# Designing a minibinder for a Helicobacter mustelae rhodanese-like protein

The target was a rhodanese-like domain-containing protein from Helicobacter mustelae.

Target sequence: MQVKALSPSEFVFKISSLMVIDTRNRVSFLSRHIKDSLNLQNYNLILNILDKNKIFKPVCFVCFSSRNAKKAAYQFVSLNPSYQHAYTYYLESSIMELDGLVEFVEFHSTNDFSSTISPIPPPPYLCHLSNQTTESNRPH

Starting binder sequence: QELSDAEQDEKLLKEFNEVMKKYVKDGKISAKKFKKIYKEFYKKYGITKKEAVLLFLLFLSDN

Here is the predicted structure of the unmutated complex.
Amino acid sequence: MQVKALSPSEFVFKISSLMVIDTRNRVSFLSRHIKDSLNLQNYNLILNILDKNKIFKPVCFVCFSSRNAKKAAYQFVSLNPSYQHAYTYYLESSIMELDGLVEFVEFHSTNDFSSTISPIPPPPYLCHLSNQTTESNRPH
Amino acid sequence: QELSDAEQDEKLLKEFNEVMKKYVKDGKISAKKFKKIYKEFYKKYGITKKEAVLLFLLFLSDN
Repeated sequence: MQVKALSPSEFVFKISSLMVIDTRNRVSFLSRHIKDSLNLQNYNLILNILDKNKIFKPVCFVCFSSRNAKKAAYQFVSLNPSYQHAYTYYLESSIMELDGLVEFVEFHSTNDFSSTISPIPPPPYLCHLSNQTTESNRPH
Repeated sequence: QELSDAEQDEKLLKEFNEVMKKYVKDGKISAKKFKKIYKEFYKKYGITKKEAVLLFLLFLSDN
């Protein structure tokens, strides 16, 4: 098994065939994350979920730091004799470079126009988390 | 509270399975009961709905 880097454009091309694992802290993930991605960090749990739910997709790690995503990919490969894919992937950029390129989900966003499900209160927002100069990164 | 993210996932899984063993009957649980359990786990662990459904399906496969 091998680790392979994906550029943002390669990631966009492959995303429908990937199981995306977000390695950021839980608060950052809940605030905003790639649709259908998981924030579970236990690699044996991830493998069991994929196997038992019959999800035949290779894993791709994403983070604020490509270095941390790369580290996670190598750790995952070292632990998984049952993993059936030739490659484990990681995004070779910050997840932030995917804004506007793939669908993101914002948990309990006030711009959710048709909120139909009783919202569960989110954890406290990280008001201090980011000094983002591109504050309006939300998809429609 | 100094658990690693992976250790936190193990604790989450253990507690989730214990609750599912209590309330799942014949491989079924009502949507209302599942939603109540999901809300409690979201509050404690911050799991998303997608993650909770996958953990539930994993529980069914193992039991």

Every structure and every effect on binding described here came from computation, not from experiment.

## The first helix and the target's Asn39 to Asn42

Following the substitution of binder glutamate 10 to proline, the complex showed impaired predicted binding relative to the starting design, the first reference. Glu10 had hydrogen-bonded to target Asn42. The candidate could not be placed reliably, but proline cannot make that side-chain bond and tends to disrupt helices.

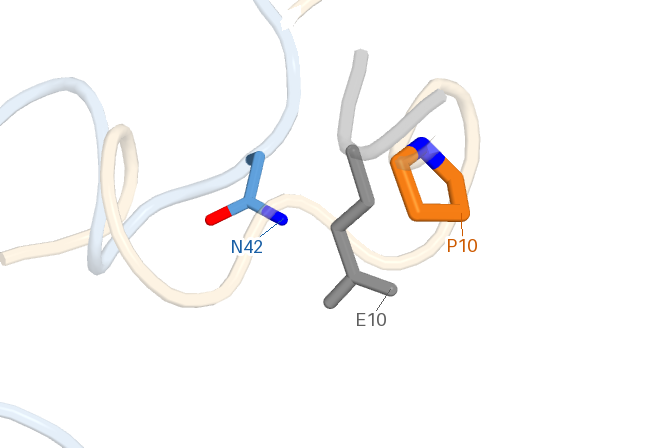
Glutamate 10 to proline near target Asn42, with the old side chain gray, the new one orange and target residues blue. The close-ups each come from a single predicted structure, whose polar contacts are dashed; the text follows the consensus of the predictions, so the two can differ.

The glutamate 10 to lysine candidate was dropped, with weaker predicted binding. Its position on the target was also uncertain. Lysine suits a helix, so the simplest inference covering both substitutions was that this design benefited from an acidic hydrogen-bond acceptor facing target Asn42.

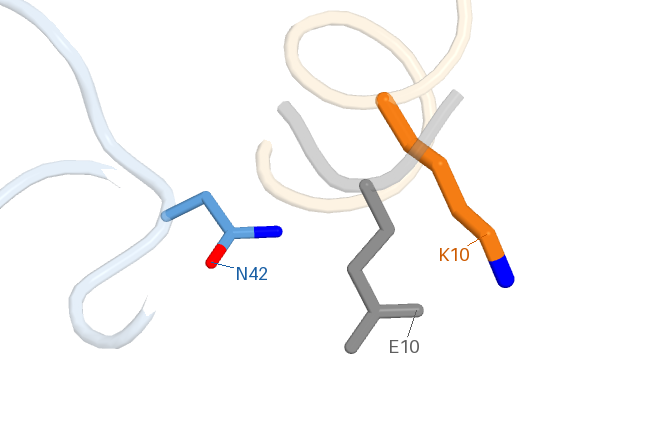
Glutamate 10 to lysine near target Asn42.

Given aspartate 5 to glutamine, the candidate was expected to far surpass the reference in binding. Asp5 had only rested against target Gln41. Gln5 kept that contact and hydrogen-bonded to target Asn39, including its backbone, probably because glutamine reaches farther and can donate as well as accept. The binder also moved, bringing its Tyr42 against target His108. This became the reference.

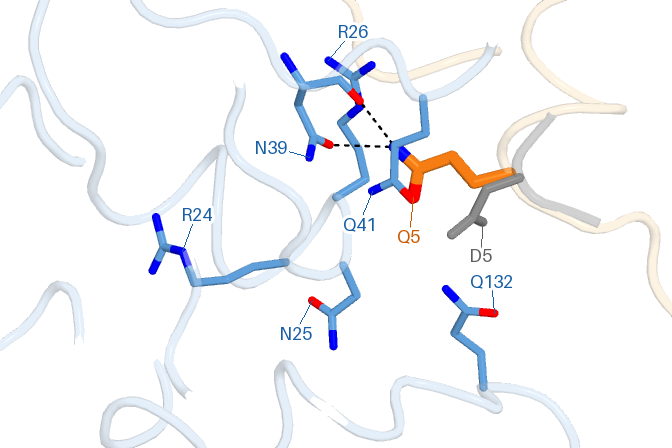
Aspartate 5 to glutamine among target Arg26, Asn39 and Gln41.

## Around the target's Arg26 and Phe29

Given tyrosine 42 to arginine and threonine 48 to leucine, the model expected greatly diminished binding. Binder Tyr42 had lain against target His108 and hydrogen-bonded to its backbone, while binder Thr48, in the loop between the second and third helices, had touched target Phe29. No dependable arrangement emerged, and neither substitution could be blamed alone.

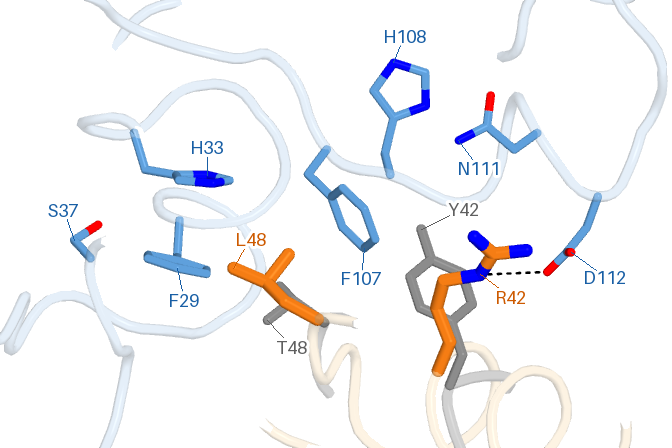
Tyrosine 42 to arginine and threonine 48 to leucine, with target Phe29, Phe107 and His108.

With glycine 46 to aspartate, predicted binding went down sharply. In the same loop, the backbone of Gly46 had hydrogen-bonded to target Arg26. An acid near an arginine might look attractive, yet the model could not settle on a complex. The loop may have needed glycine's small size or its access to unusual backbone angles.

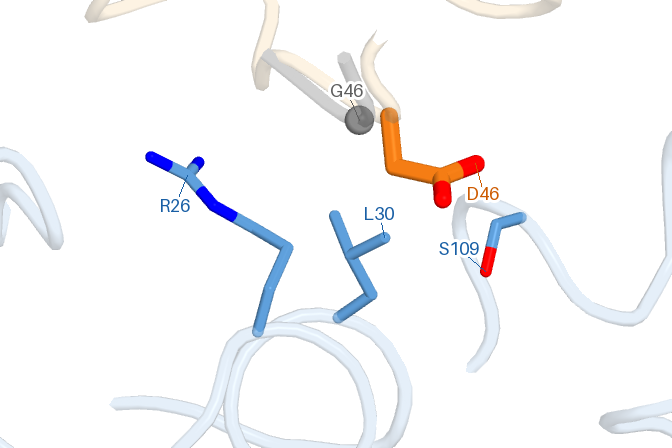
Glycine 46 to aspartate near target Arg26 and Leu30.

Under glutamate 51 to tyrosine, modelled affinity moved far downward. On the third helix, Glu51 had formed a salt bridge with target Arg26, hydrogen-bonded to the backbone of target Asn39 and Leu40, and nestled against target Leu38 and Leu40. Tyr51 retained only the packing, and binder Gln5 lost its bond to the Asn39 backbone. Binder Asp9 paired with Arg26 instead, apparently an inadequate replacement for the polar network.

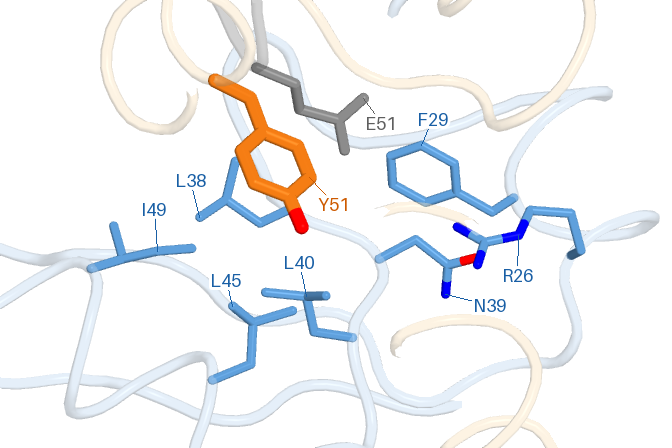
Glutamate 51 to tyrosine among target Arg26, Leu38, Asn39 and Leu40.

## Contacts across the three helices

Following leucine 12 to methionine, tyrosine 42 to phenylalanine and serine 61 to alanine, the complex showed improved predicted binding. Binder Met12 grazed target Leu40, as leucine had, and binder Ala61 stayed against target Lys52. Binder Phe42 gave up tyrosine's hydrogen bond but lay against target His108 and Ser109. Elsewhere, the backbone of binder Ala6 bonded to target Asn42, and binder Thr48 reached His108. No single substitution could be credited, and all three entered the reference.

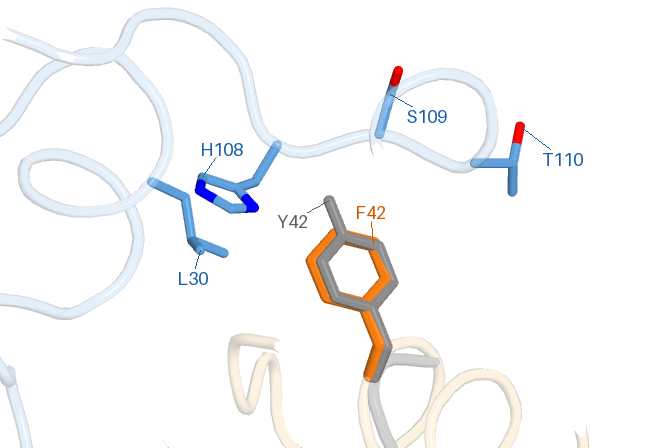
Tyrosine 42 to phenylalanine near target Leu30, His108 and Ser109.

The candidate combining glutamine 5 to aspartate, phenylalanine 42 to tryptophan and leucine 57 to lysine was dropped, with much weaker predicted binding. Binder Asp5 lost glutamine's hydrogen bonds to target Arg26 and Asn39. Binder Trp42 lay against target Leu30 and Phe107 rather than His108 and Ser109, and binder position 57 traded target Tyr125 for Asn53. Reversing the earlier gain at position 5 was a likely cause, though the other substitutions may have contributed.

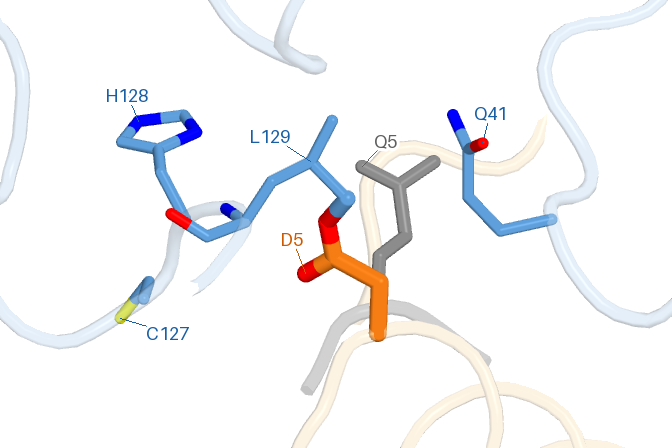
Glutamine 5 to aspartate near target Gln41.

Given glutamate 51 to tryptophan, the candidate was expected to fall far short of the reference in binding. It could not be positioned with confidence. Like tyrosine, tryptophan is bulky and uncharged, so it probably could not replace glutamate's bonds to target Arg26 and the neighbouring backbone.

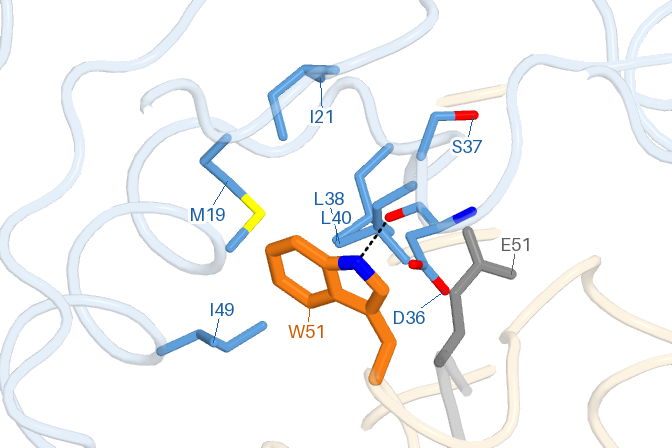
Glutamate 51 to tryptophan near target Leu38 and Leu40.

Given glutamine 8 to glutamate and leucine 57 to glycine, the model expected improved binding. Neither residue at binder position 8 touched the target consistently. Binder Leu57 had leaned on target Tyr125, whereas Gly57 only brushed target Asn53. Binder Leu54 gained packing and a backbone hydrogen bond with Asn53, binder Leu55 reached target Ile49, and binder Asp62 lost its salt bridge to target Lys52. The same gains had appeared in the much poorer Lys57 candidate, so they did not explain the result alone. Both substitutions were carried into the reference.

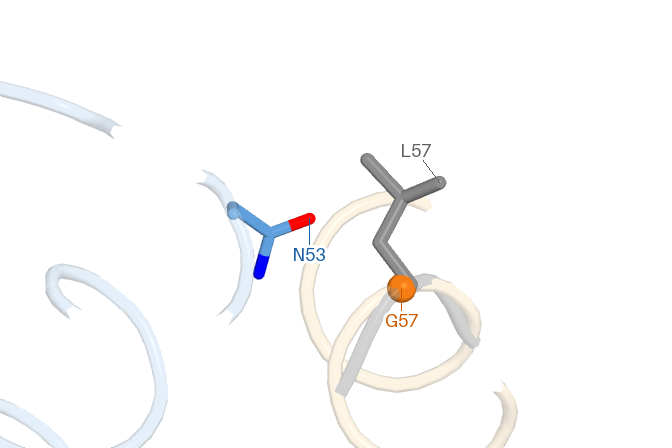
Leucine 57 to glycine beside target Asn53.

With glutamine 5 to alanine, aspartate 9 to leucine and phenylalanine 42 to tyrosine, predicted binding went down. Binder Ala5 lost all of glutamine's regular contacts. Binder Leu9 touched target Asn42 and Leu45 but lacked aspartate's hydrogen bonds to the backbone of target Gln41 and Asn42. Binder position 42 moved from target Leu30 to Phe107. The substitutions were not separated, but stripping polar groups from the first helix plausibly left target backbone without partners.

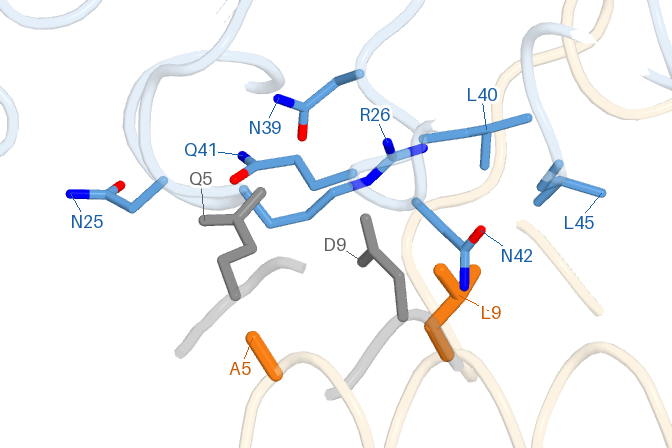
Aspartate 9 to leucine and glutamine 5 to alanine, facing target Asn39, Gln41, Asn42 and Leu45.

## The second helix and the target's Phe113

Under lysine 35 to asparagine, modelled affinity hardly moved. Neither side chain at this second-helix position held a lasting contact with the target, which fitted the neutral result. The reference kept lysine.

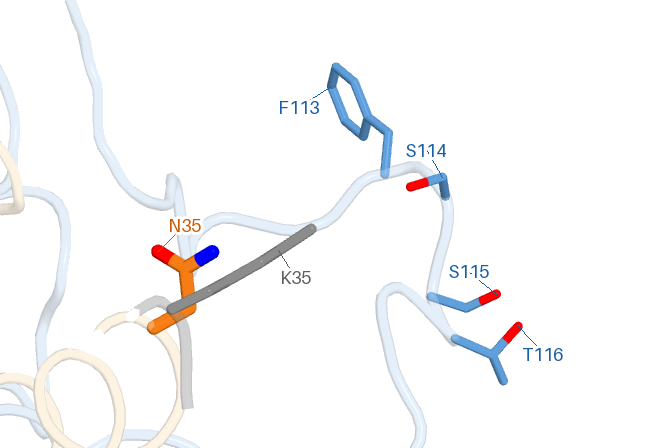
Lysine 35 to asparagine near target Phe113 to Thr116.

Following lysine 39 to leucine, the complex showed severely impaired predicted binding. Binder Lys39 had lain against target Phe113, a pairing that suits lysine's long hydrocarbon stem and positive tip. The candidate had no trustworthy placement, so contacts could not explain the loss.

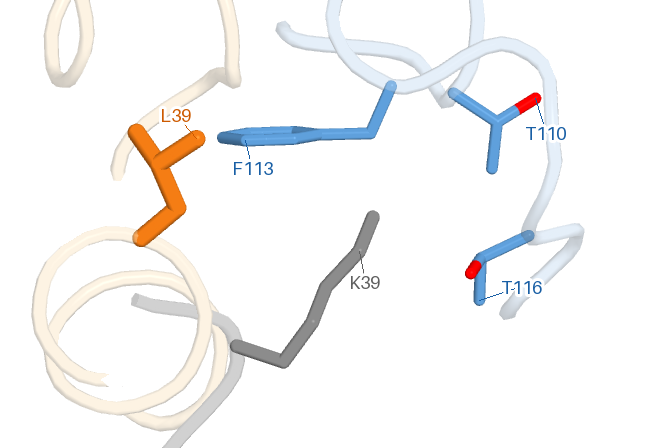
Lysine 39 to leucine near target Thr110, Phe113 and Thr116.

The candidate pairing lysine 39 to leucine with lysine 49 to tyrosine brought no real gain or loss in predicted binding. Here binder Leu39 did rest against target Phe113. At the start of the third helix, Lys49 had made no consistent contact, but Tyr49 reached target Ile120. Compared with Leu39 alone, the tyrosine seemed to compensate, perhaps through that hydrophobic contact. Neither substitution was kept.

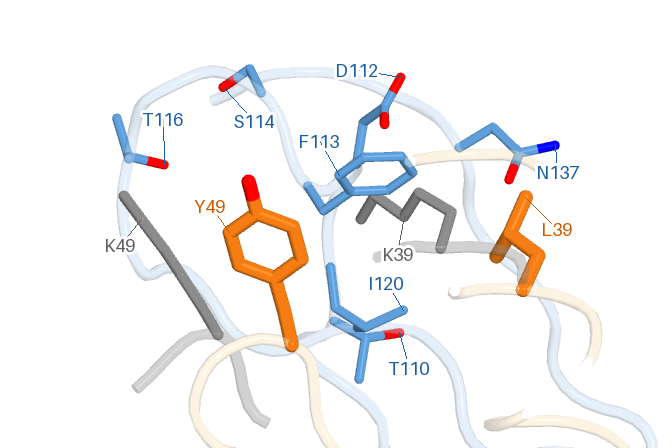
Lysine 49 to tyrosine and lysine 39 to leucine, with target Phe113 and Ile120.

## The third helix and its surroundings

Given threonine 48 to glutamine, lysine 50 to asparagine and leucine 54 to tyrosine, the candidate was expected to fall short of the reference in binding. Binder positions 48 and 50 had only skimmed the target. Now Gln48 pressed against target Phe29 and Leu30, and Asn50 hydrogen-bonded to the backbone of target Asp36 and Ser37. Binder Tyr54 kept leucine's contacts with target Leu38, Ile49 and Asn53 and added Met19 and Ile55. However, binder Phe42 left target Leu30 and binder Leu55 left Ile49. The new contacts may have come at the expense of a better overall fit.

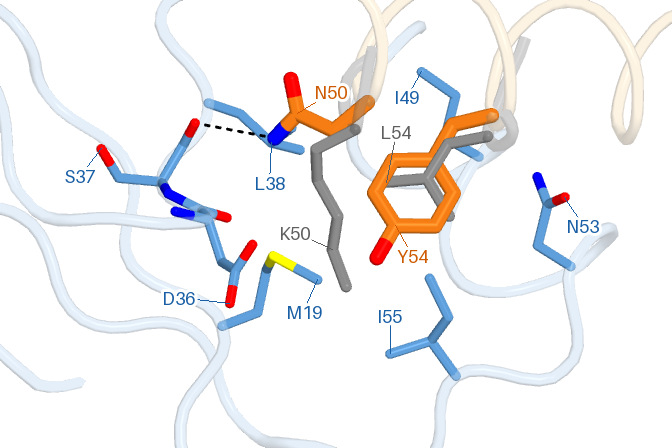
Leucine 54 to tyrosine and lysine 50 to asparagine, with target Asp36, Leu38, Ile49 and Asn53.

Given glutamate 51 to glutamine, the model expected diminished binding. Binder Gln51 kept its contact with target Leu38 and its bond to the target Asn39 backbone, but lost the Arg26 salt bridge and its hold on Leu40. Binder Gly46 also lost its bond to Arg26, which took binder Asp9 and Tyr45 as partners. Glutamine has nearly glutamate's shape, so this loss pointed to the charge, while the larger losses with aromatic residues suggested that size and hydrogen bonding mattered too.

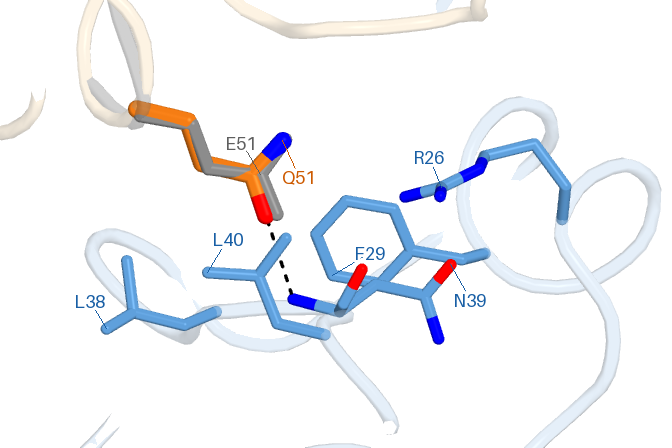
Glutamate 51 to glutamine among target Arg26, Leu38, Asn39 and Leu40.

With glutamate 40 to aspartate, predicted binding stayed about the same. Neither acid, back on the second helix, engaged the target steadily. Binder Tyr38 slipped away from target Phe113 without evident cost, and the reference kept glutamate.

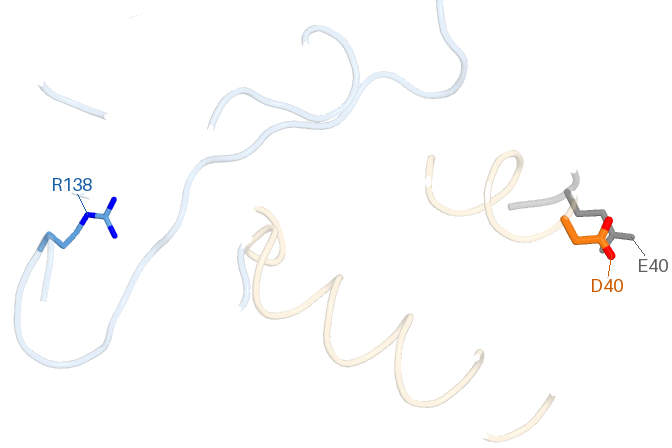
Glutamate 40 to aspartate near target Arg138.

## What the target wants from a binder

The best design was the tenth candidate, which carried Gln5, Glu8, Met12, Phe42, Gly57 and Ala61. Its interface was modelled with confidence, and its predicted binding was far better than that of the start.

Final binder sequence: QELSQAEEDEKMLKEFNEVMKKYVKDGKISAKKFKKIYKEFFKKYGITKKEAVLLFGLFLADN

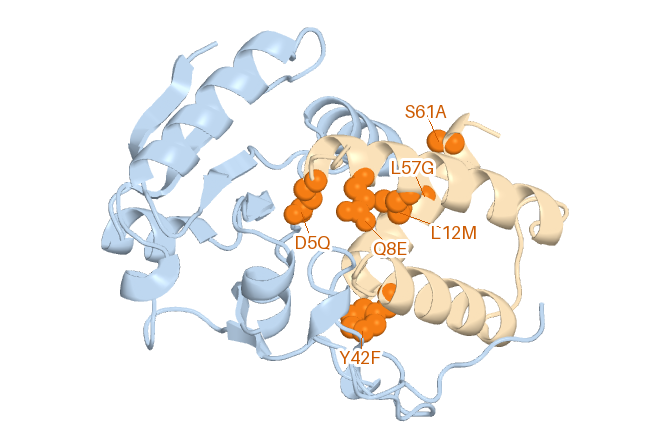
The final complex, with the target pale blue, the binder pale orange and the side chains that differ from the start as orange spheres.

Above all, the predictions favored polar partners for target Arg26 and the backbone from Asn39 to Asn42. The binder supplied these through a negatively charged Glu51, a long amide at position 5, Asp9, and the backbone of Gly46. Binder Glu10 was also preferred to both alternatives, although it was not among the final interface contacts.

Around that network, the favored design used aliphatic binder residues: Leu13, Leu54, Leu55 and Leu58 covered target Leu38, Leu45 and Ile49, and Ala61 met target Lys52. On the second helix, binder Phe42 lay against target Leu30, and binder Tyr38 and Lys39 against target Phe113. Many of these were never varied alone, so their individual importance remained uncertain.

The predictions argued against neutral or aromatic residues at binder position 51, aspartate at 5 or 46, proline or lysine at 10, and leucine at 39 on its own. Positions 35 and 40 tolerated the polar substitutions tried. Extra contacts were not enough to improve predicted binding when established ones were lost.